# Nanobody variants against an actinomycete alpha-amylase

The target is alpha-amylase from Actinomycetes, possibly a single domain of it.

Target sequence: MAGEYTLAASAPAFRPAALPVTVQAARETRQDVELAGGAVLRGTVRAGGGRPVEDARVTLLDAAGNVVDTLTTGGDGTFRFVDLSSGEYTVIAAGYPPVATVLQVAGGGRTERDLQLGHED

Starting nanobody, numbered sequentially like the target: EVQLVESGGGLVQPGGSLRLSCAASGFTFNVLFEYWVRQAPGKGLEWVSEIIVWSGSTKYADSVEGRFTISRDNAKNTLYLQMNSLRPEDTAVYYCAKLYIRSLGGPEVSLSRGQGTLVTVSS

In silico complex, binder last:
Amino acid sequence: MAGEYTLAASAPAFRPAALPVTVQAARETRQDVELAGGAVLRGTVRAGGGRPVEDARVTLLDAAGNVVDTLTTGGDGTFRFVDLSSGEYTVIAAGYPPVATVLQVAGGGRTERDLQLGHED
Amino acid sequence: EVQLVESGGGLVQPGGSLRLSCAASGFTFNVLFEYWVRQAPGKGLEWVSEIIVWSGSTKYADSVEGRFTISRDNAKNTLYLQMNSLRPEDTAVYYCAKLYIRSLGGPEVSLSRGQGTLVTVSS
Repeated sequence: MAGEYTLAASAPAFRPAALPVTVQAARETRQDVELAGGAVLRGTVRAGGGRPVEDARVTLLDAAGNVVDTLTTGGDGTFRFVDLSSGEYTVIAAGYPPVATVLQVAGGGRTERDLQLGHED
Repeated sequence: EVQLVESGGGLVQPGGSLRLSCAASGFTFNVLFEYWVRQAPGKGLEWVSEIIVWSGSTKYADSVEGRFTISRDNAKNTLYLQMNSLRPEDTAVYYCAKLYIRSLGGPEVSLSRGQGTLVTVSS
């Protein structure tokens, strides 16, 4: 139910208004999980060849395009966003050229998902 | 379509200063990141600096930190690069770039880059 979703190839033709319909898990998750914290999204920024990227700036947008938070990756290339509501987010790894990935975050307590960002093609 | 025009380049002696400007026209709403990048003769493109528009947070390449300052004027929608203590190795074509959200049709992001302005640092 509220679980780990595999990021599918993006469907950029969808309007943001059409995407919020997929957020129903937030209501269900609140009833199924009684944890104190919000969801957690984490992952690693990697360059071509899979090497972790230190000091990459990672920005998280919600489904409406609002900036939720911005973080900098550590020496192992990792980032971690906490206290998230369930729903669709866009993760952008800054650097030149920047890259962006759309993903789903499951609600109800801790949801952790490793992502590969900065990977081209 | 967003169009970016850099200006302020020129010939300057080592130790001198220049201020580059990047004017944007066209569709400029919801800018997320702004950049300065450069390409020295015979070299690849080098990232120089970035600014996160909503927070004002900046970051610099090690080679320019302490000498270059990125800034913006929100009212004029103009990005700047103040370059001090210039060195011959700073000689390059400098480009600005902006990452922005397209307002129609969804949260897609686009990157635009200008045609560049030449900075030559020489005696």

All structures and effects on binding here are computed predictions, not measurements.

## CDR2 and CDR3

Consider S55D/I101V, in the binder's CDR2 and CDR3. Relative to the starting design, predicted affinity is raised, and this variant becomes the current lead. Binder Ser55 has no stable partner, while Asp55 grazes target Thr70. Binder Ile101 only brushes target Leu61 and Gly65, while the smaller Val101 settles against Gly65. The pose shifts, and the gains include a hydrogen bond from binder Asn30 to that glycine's backbone. The replacements arrive together, so neither can take the credit alone.

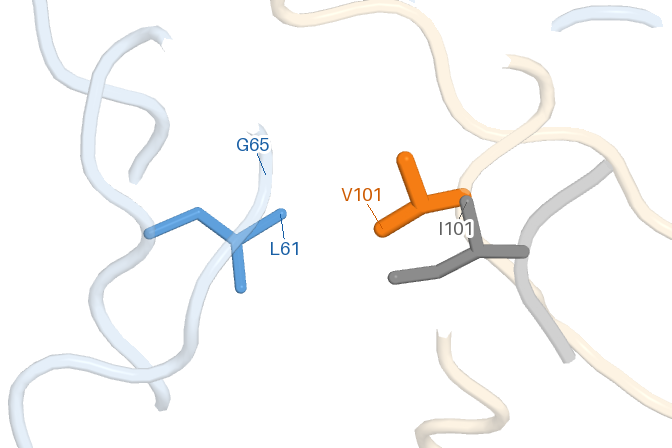
I101V is shown beside target Leu61 and Gly65, with the old side chain gray, the new one orange and the target's residues blue. Each close-up shows one of several predicted models, with close polar atoms joined by dashes; the text follows the consensus of the predictions, so the two can differ.

The thing to know about I52F is that it strengthens the predicted interaction, so it joins the current lead. Binder Ile52 rests against target Arg57, and Phe52 extends that contact to Thr59 and Thr70. A broad aromatic ring plausibly covers this strand surface better than a compact, branched side chain. Binder Phe33 also changes partners, leaving target Thr59, Ile92 and Pro98 for Arg57.

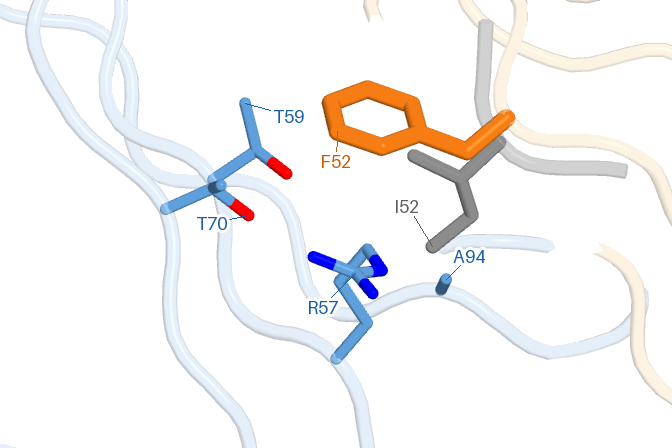
I52F is shown with target Arg57, Thr59, Thr70 and Ala94.

## Around target Tyr96 and Leu61

The L111D variant shows greatly reduced predicted binding and is set aside. In the binder's CDR3, Leu111 lies against the rings of target Tyr96 and Pro98, whereas Asp111 hardly reaches Tyr96. The pose moves, separating binder Val101 from target Gly65 and breaking the backbone hydrogen bond between binder Pro107 and target Thr90. A short, charged side chain is probably a poor match for this largely nonpolar loop.

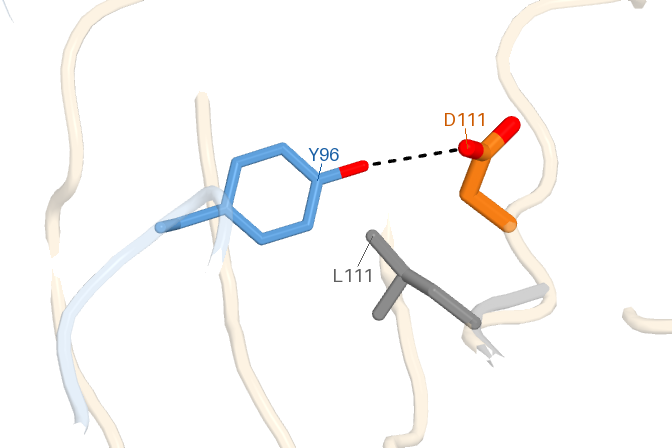
L111D is shown near target Tyr96, with the old binder overlaid on the new pose.

Benchmarked against the current lead, L32I ranks about equally for predicted binding, and Leu32 stays. Either side chain at this CDR1 position sits against target Leu61. The two have the same size and similar hydrophobicity, and this contact seems to tolerate their different branching.

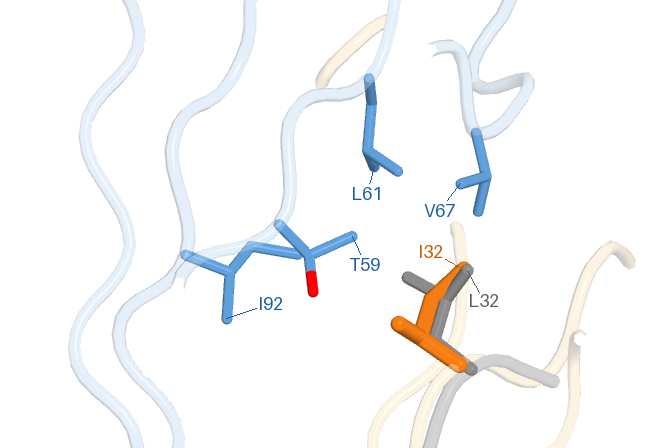
L32I is shown among target Thr59, Leu61, Val67 and Ile92, with the old binder overlaid on the new pose.

Consider the same exchange in CDR3, L111I. Predicted affinity is lowered, so the current lead keeps its leucine. Binder Ile111 still meets target Tyr96 and Pro98, but contacts rearrange elsewhere. Binder Pro107 replaces Val101 against target Gly65, and hydrogen bonds from binder Ser57 to target Arg57 and from binder Pro107 to target Thr90 disappear. Branching next to the backbone may alter how CDR3 sits, which suggests that shape matters here as well as hydrophobicity.

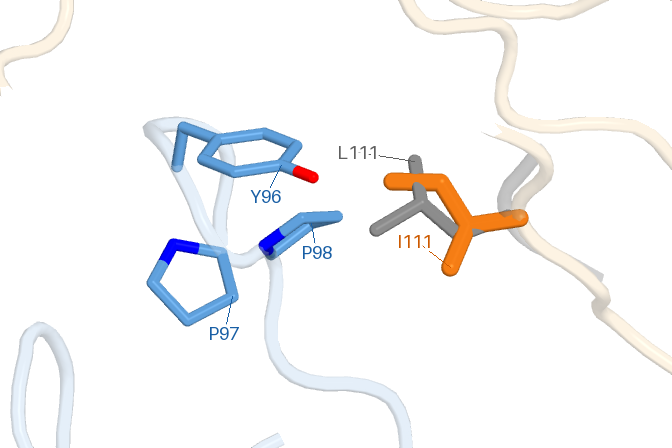
L111I is shown beside target Tyr96, Pro97 and Pro98.

## The strands around target Arg57

The thing to know about F33Q is that it weakens the modelled interaction, and it is not kept. In CDR1, Phe33 leans on target Arg57 and Ala94, while Gln33 only skims target Ile92 and Ala94. Binder Asp55 gains a salt bridge to Arg57, but binder Phe52 loses target Thr59. A flexible, polar amide apparently cannot replace the ring's flat packing surface.

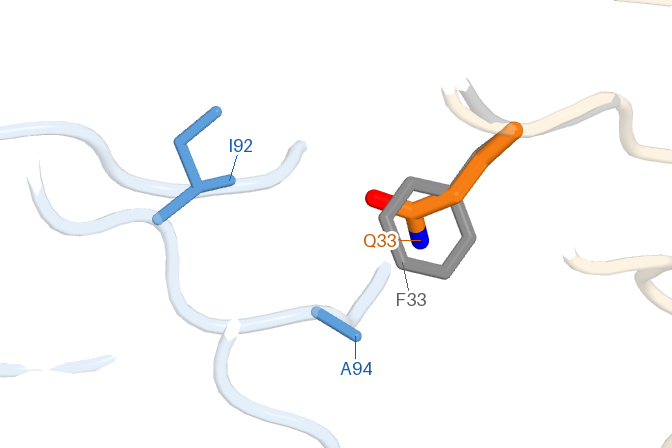
F33Q is shown with target Ile92 and Ala94, with the old binder overlaid on the new pose.

The F52E variant shows reduced predicted binding, leaving the current lead in place. Where binder Phe52 covers target Arg57, Thr59 and Thr70, Glu52 forms a salt bridge with the arginine and hydrogen bonds with the threonines, while still resting on Thr70. These bonds look attractive, but a carboxylate must shed water to make them, and that cost may outweigh the gain. Losses elsewhere, including binder Leu99's contact with target Ile92, may also contribute.

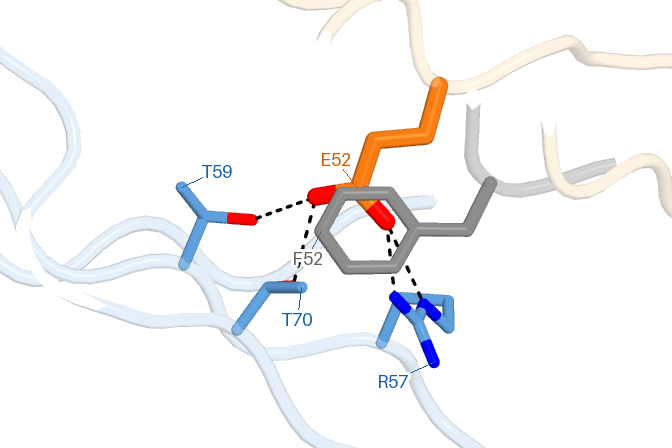
F52E is shown with target Arg57, Thr59 and Thr70.

Benchmarked against the current lead, D55G ranks far lower for predicted binding and is dropped. Binder Asp55 only grazes target Arg57, and Gly55 has no lasting contact, so direct interactions hardly explain so large an effect. Nearby, binder Phe52 loses target Thr59 and binder Trp54 loses target Thr70. Glycine's backbone freedom may loosen the CDR2 loop that presents those rings.

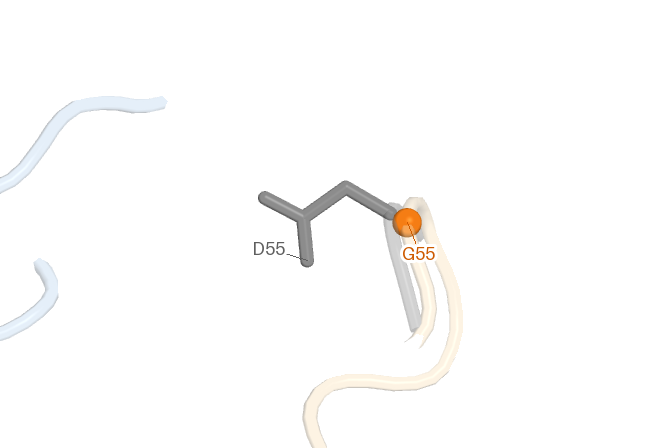
D55G is shown with the old binder overlaid on the new pose and no target residue close enough to draw.

## The target loops around Gly65 and Tyr96

Consider G106T, in CDR3. Relative to the current lead, predicted affinity is lowered, and the glycine stays. Binder Gly106 lightly touches target Ala63, Ala64 and Gly65, while Thr106 brushes only Ala63. Such faint contacts explain little, although threonine may restrict a bend that glycine adopts easily.

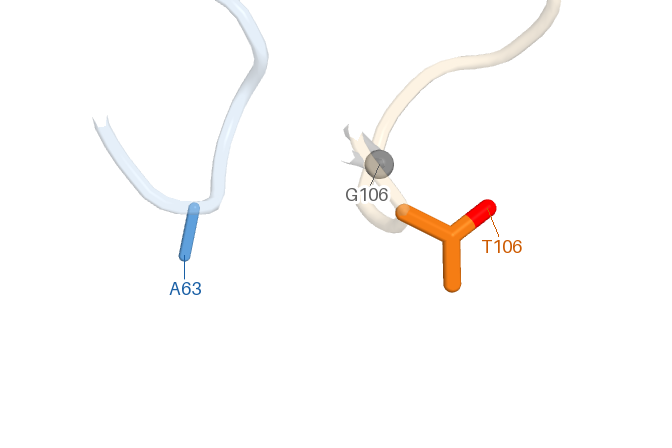
G106T is shown near target Ala63, with the old binder overlaid on the new pose.

The thing to know about L111Q is that it greatly weakens the predicted interaction, so the current lead stands. Binder Leu111 fits against target Tyr96 and Pro98, but the glutamine variant cannot be placed reliably on the target, leaving its contacts unknown. Because glutamine is neutral, this round suggests that polarity is unwelcome here even without a charge.

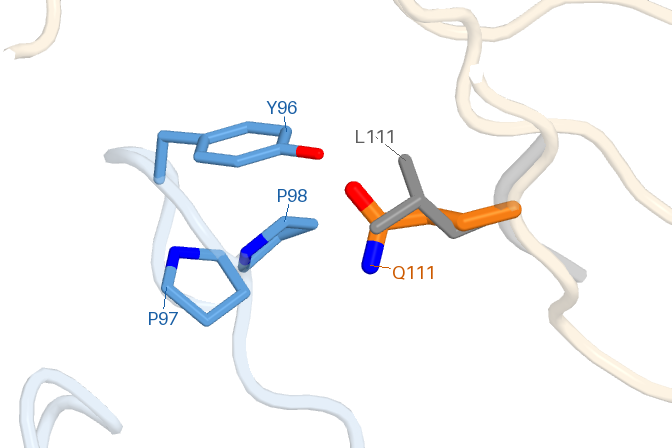
L111Q is shown near target Tyr96, Pro97 and Pro98, with the variant overlaid on the earlier design's pose.

The L99I/L111I variant shows greatly reduced predicted binding, and neither replacement is kept. In CDR3, Leu99 spans target Ile92 and Pro98, but Ile99 retains only Pro98. Binder Ile111 loses the leucine's contact with target Tyr96 and scarcely reaches Pro98, and binder Ala97 also parts from Tyr96. The fall is larger than for L111I alone, suggesting that L99I adds a cost, at least in this combination.

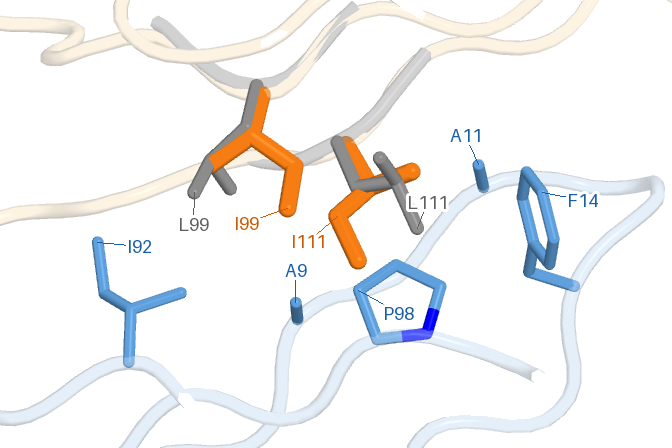
L99I/L111I is shown with target Ala9, Ala11, Phe14, Ile92 and Pro98, with the old binder overlaid on the new pose.

Benchmarked against the current lead, N30K ranks about equally for predicted binding and is not carried forward. In CDR1, Asn30 donates a hydrogen bond to the backbone of target Gly65, while the longer Lys30 bonds to target Asn66. Trading one polar contact for another appears to come out even.

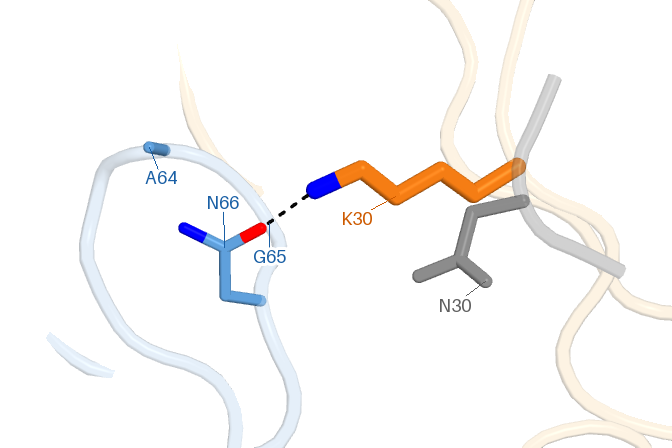
N30K is shown beside target Ala64, Gly65 and Asn66.

## The surface facing target Tyr96 and Pro98

Consider Y35W, in CDR1. Predicted affinity is raised, and this variant becomes the current lead. Binder Tyr35 lies against target Tyr96 and Pro98 and hydrogen-bonds to the backbone of Gly95. Trp35 gives up that bond but keeps the ring contacts. Elsewhere, binder Pro107 gains contact with target Gly65 as binder Asn30 and Val101 lose it, and binder Trp47 leaves Tyr96. The contacts alone do not explain the improvement, though the larger indole may cover the target's rings more fully.

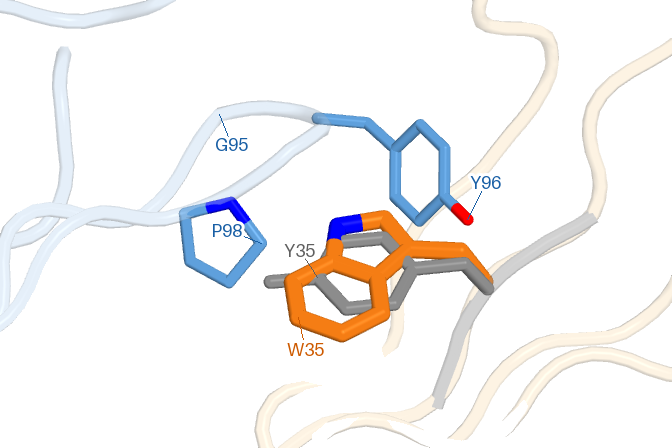
Y35W is shown with target Gly95, Tyr96 and Pro98, with the old binder overlaid on the new pose.

The thing to know about A97I is that it sharply weakens the modelled interaction, and it is discarded. At the base of CDR3, Ala97 nestles against target Tyr96, whereas Ile97 finds no consistent partner. The pose shifts, and binder Trp35 and Leu111 lose Tyr96 too. The likely reason is crowding: alanine leaves room for the tyrosine, and isoleucine takes that room away.

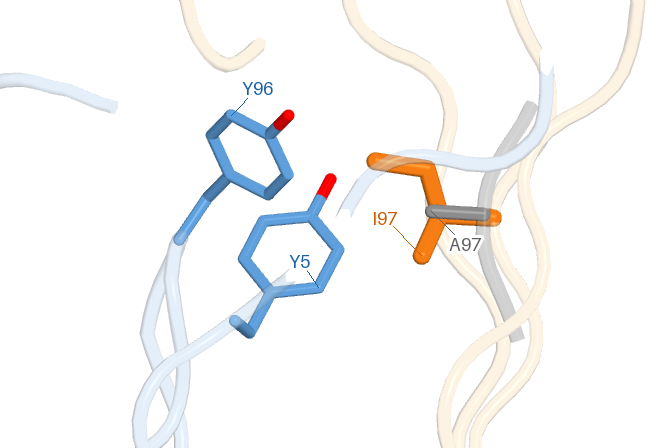
A97I is shown with target Tyr5 and Tyr96.

The L111D variant, now built on the lead carrying Trp35, shows greatly reduced predicted binding and is again set aside. Binder Asp111 forms a hydrogen bond with target Tyr96 in place of leucine's packing against Tyr96 and Pro98. The pose changes, taking binder Pro107 from target Ala63 and Gly65 to Thr90 and Ile92. The new bond seems unable to repay the lost nonpolar contact.

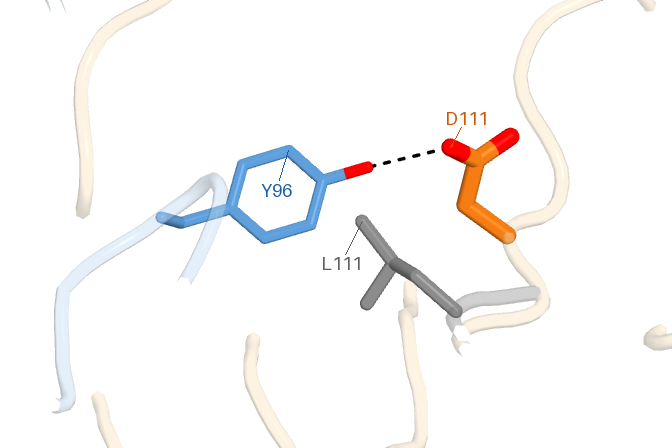
L111D is shown beside target Tyr96, with the old binder overlaid on the new pose.

Benchmarked against the current lead, L99V ranks far lower for predicted binding, so Leu99 stays. Binder Val99 keeps target Pro98 but loses Ile92, and binder Ala97 loses target Tyr96. New contacts, including a salt bridge from binder Glu50 to target Arg57, do not compensate. The same losses appear in the variant carrying Ile99, suggesting that this site needs leucine's reach, with its branch farther from the backbone.

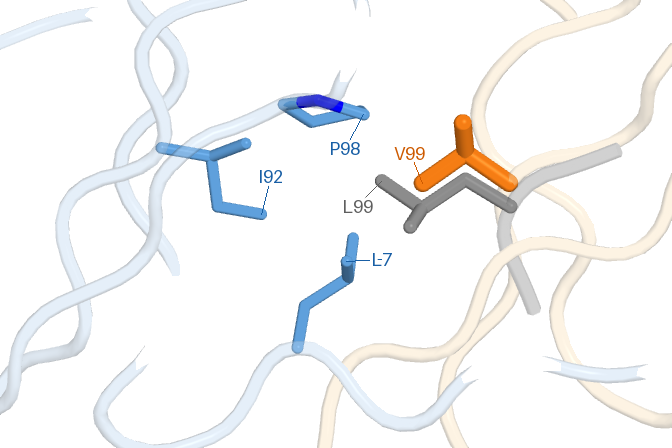
L99V is shown with target Leu7, Ile92 and Pro98.

## The whole interface

The best design in the series carries Y35W/I52F/S55D/I101V. It ranks far above the start for predicted binding, and its interface is modelled with moderate confidence.

Its sequence: EVQLVESGGGLVQPGGSLRLSCAASGFTFNVLFEWWVRQAPGKGLEWVSEIFVWDGSTKYADSVEGRFTISRDNAKNTLYLQMNSLRPEDTAVYYCAKLYVRSLGGPEVSLSRGQGTLVTVSS

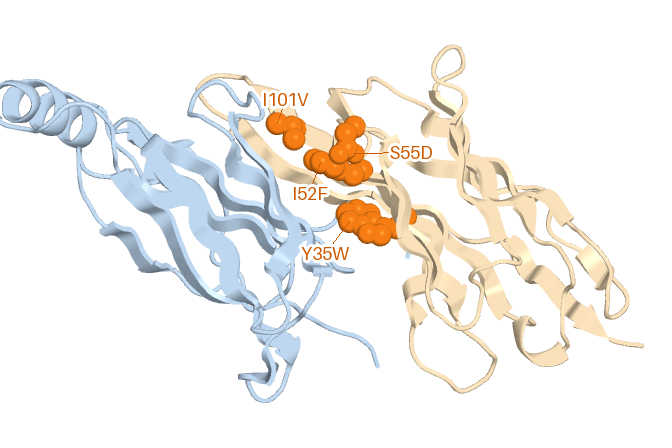
The whole final complex is shown with the target pale blue, the binder pale orange and the side chains that differ from the start as orange spheres.

The predictions favor a closely fitted nonpolar pocket around target Tyr96 and Pro98, formed by binder Trp35, Val37, Ala97, Leu99 and Leu111. They prefer a large aromatic at 35, a small side chain at 97 and leucine at both 99 and 111. On the strands around target Arg57, they favor phenylalanine at binder positions 33 and 52. In the final model, binder Trp54 extends this patch to target Val67 and Thr70, and binder Lys59 forms a salt bridge with target Asp55.

Binder positions 30 and 32 tolerate the replacements tried. Elsewhere in the binder, the predictions argue against glycine at 55, threonine at 106, extra bulk at 97 and branching next to the backbone at 99 or 111. They also disfavor polar side chains at 33, 52 and 111, even when these bring new hydrogen bonds or salt bridges.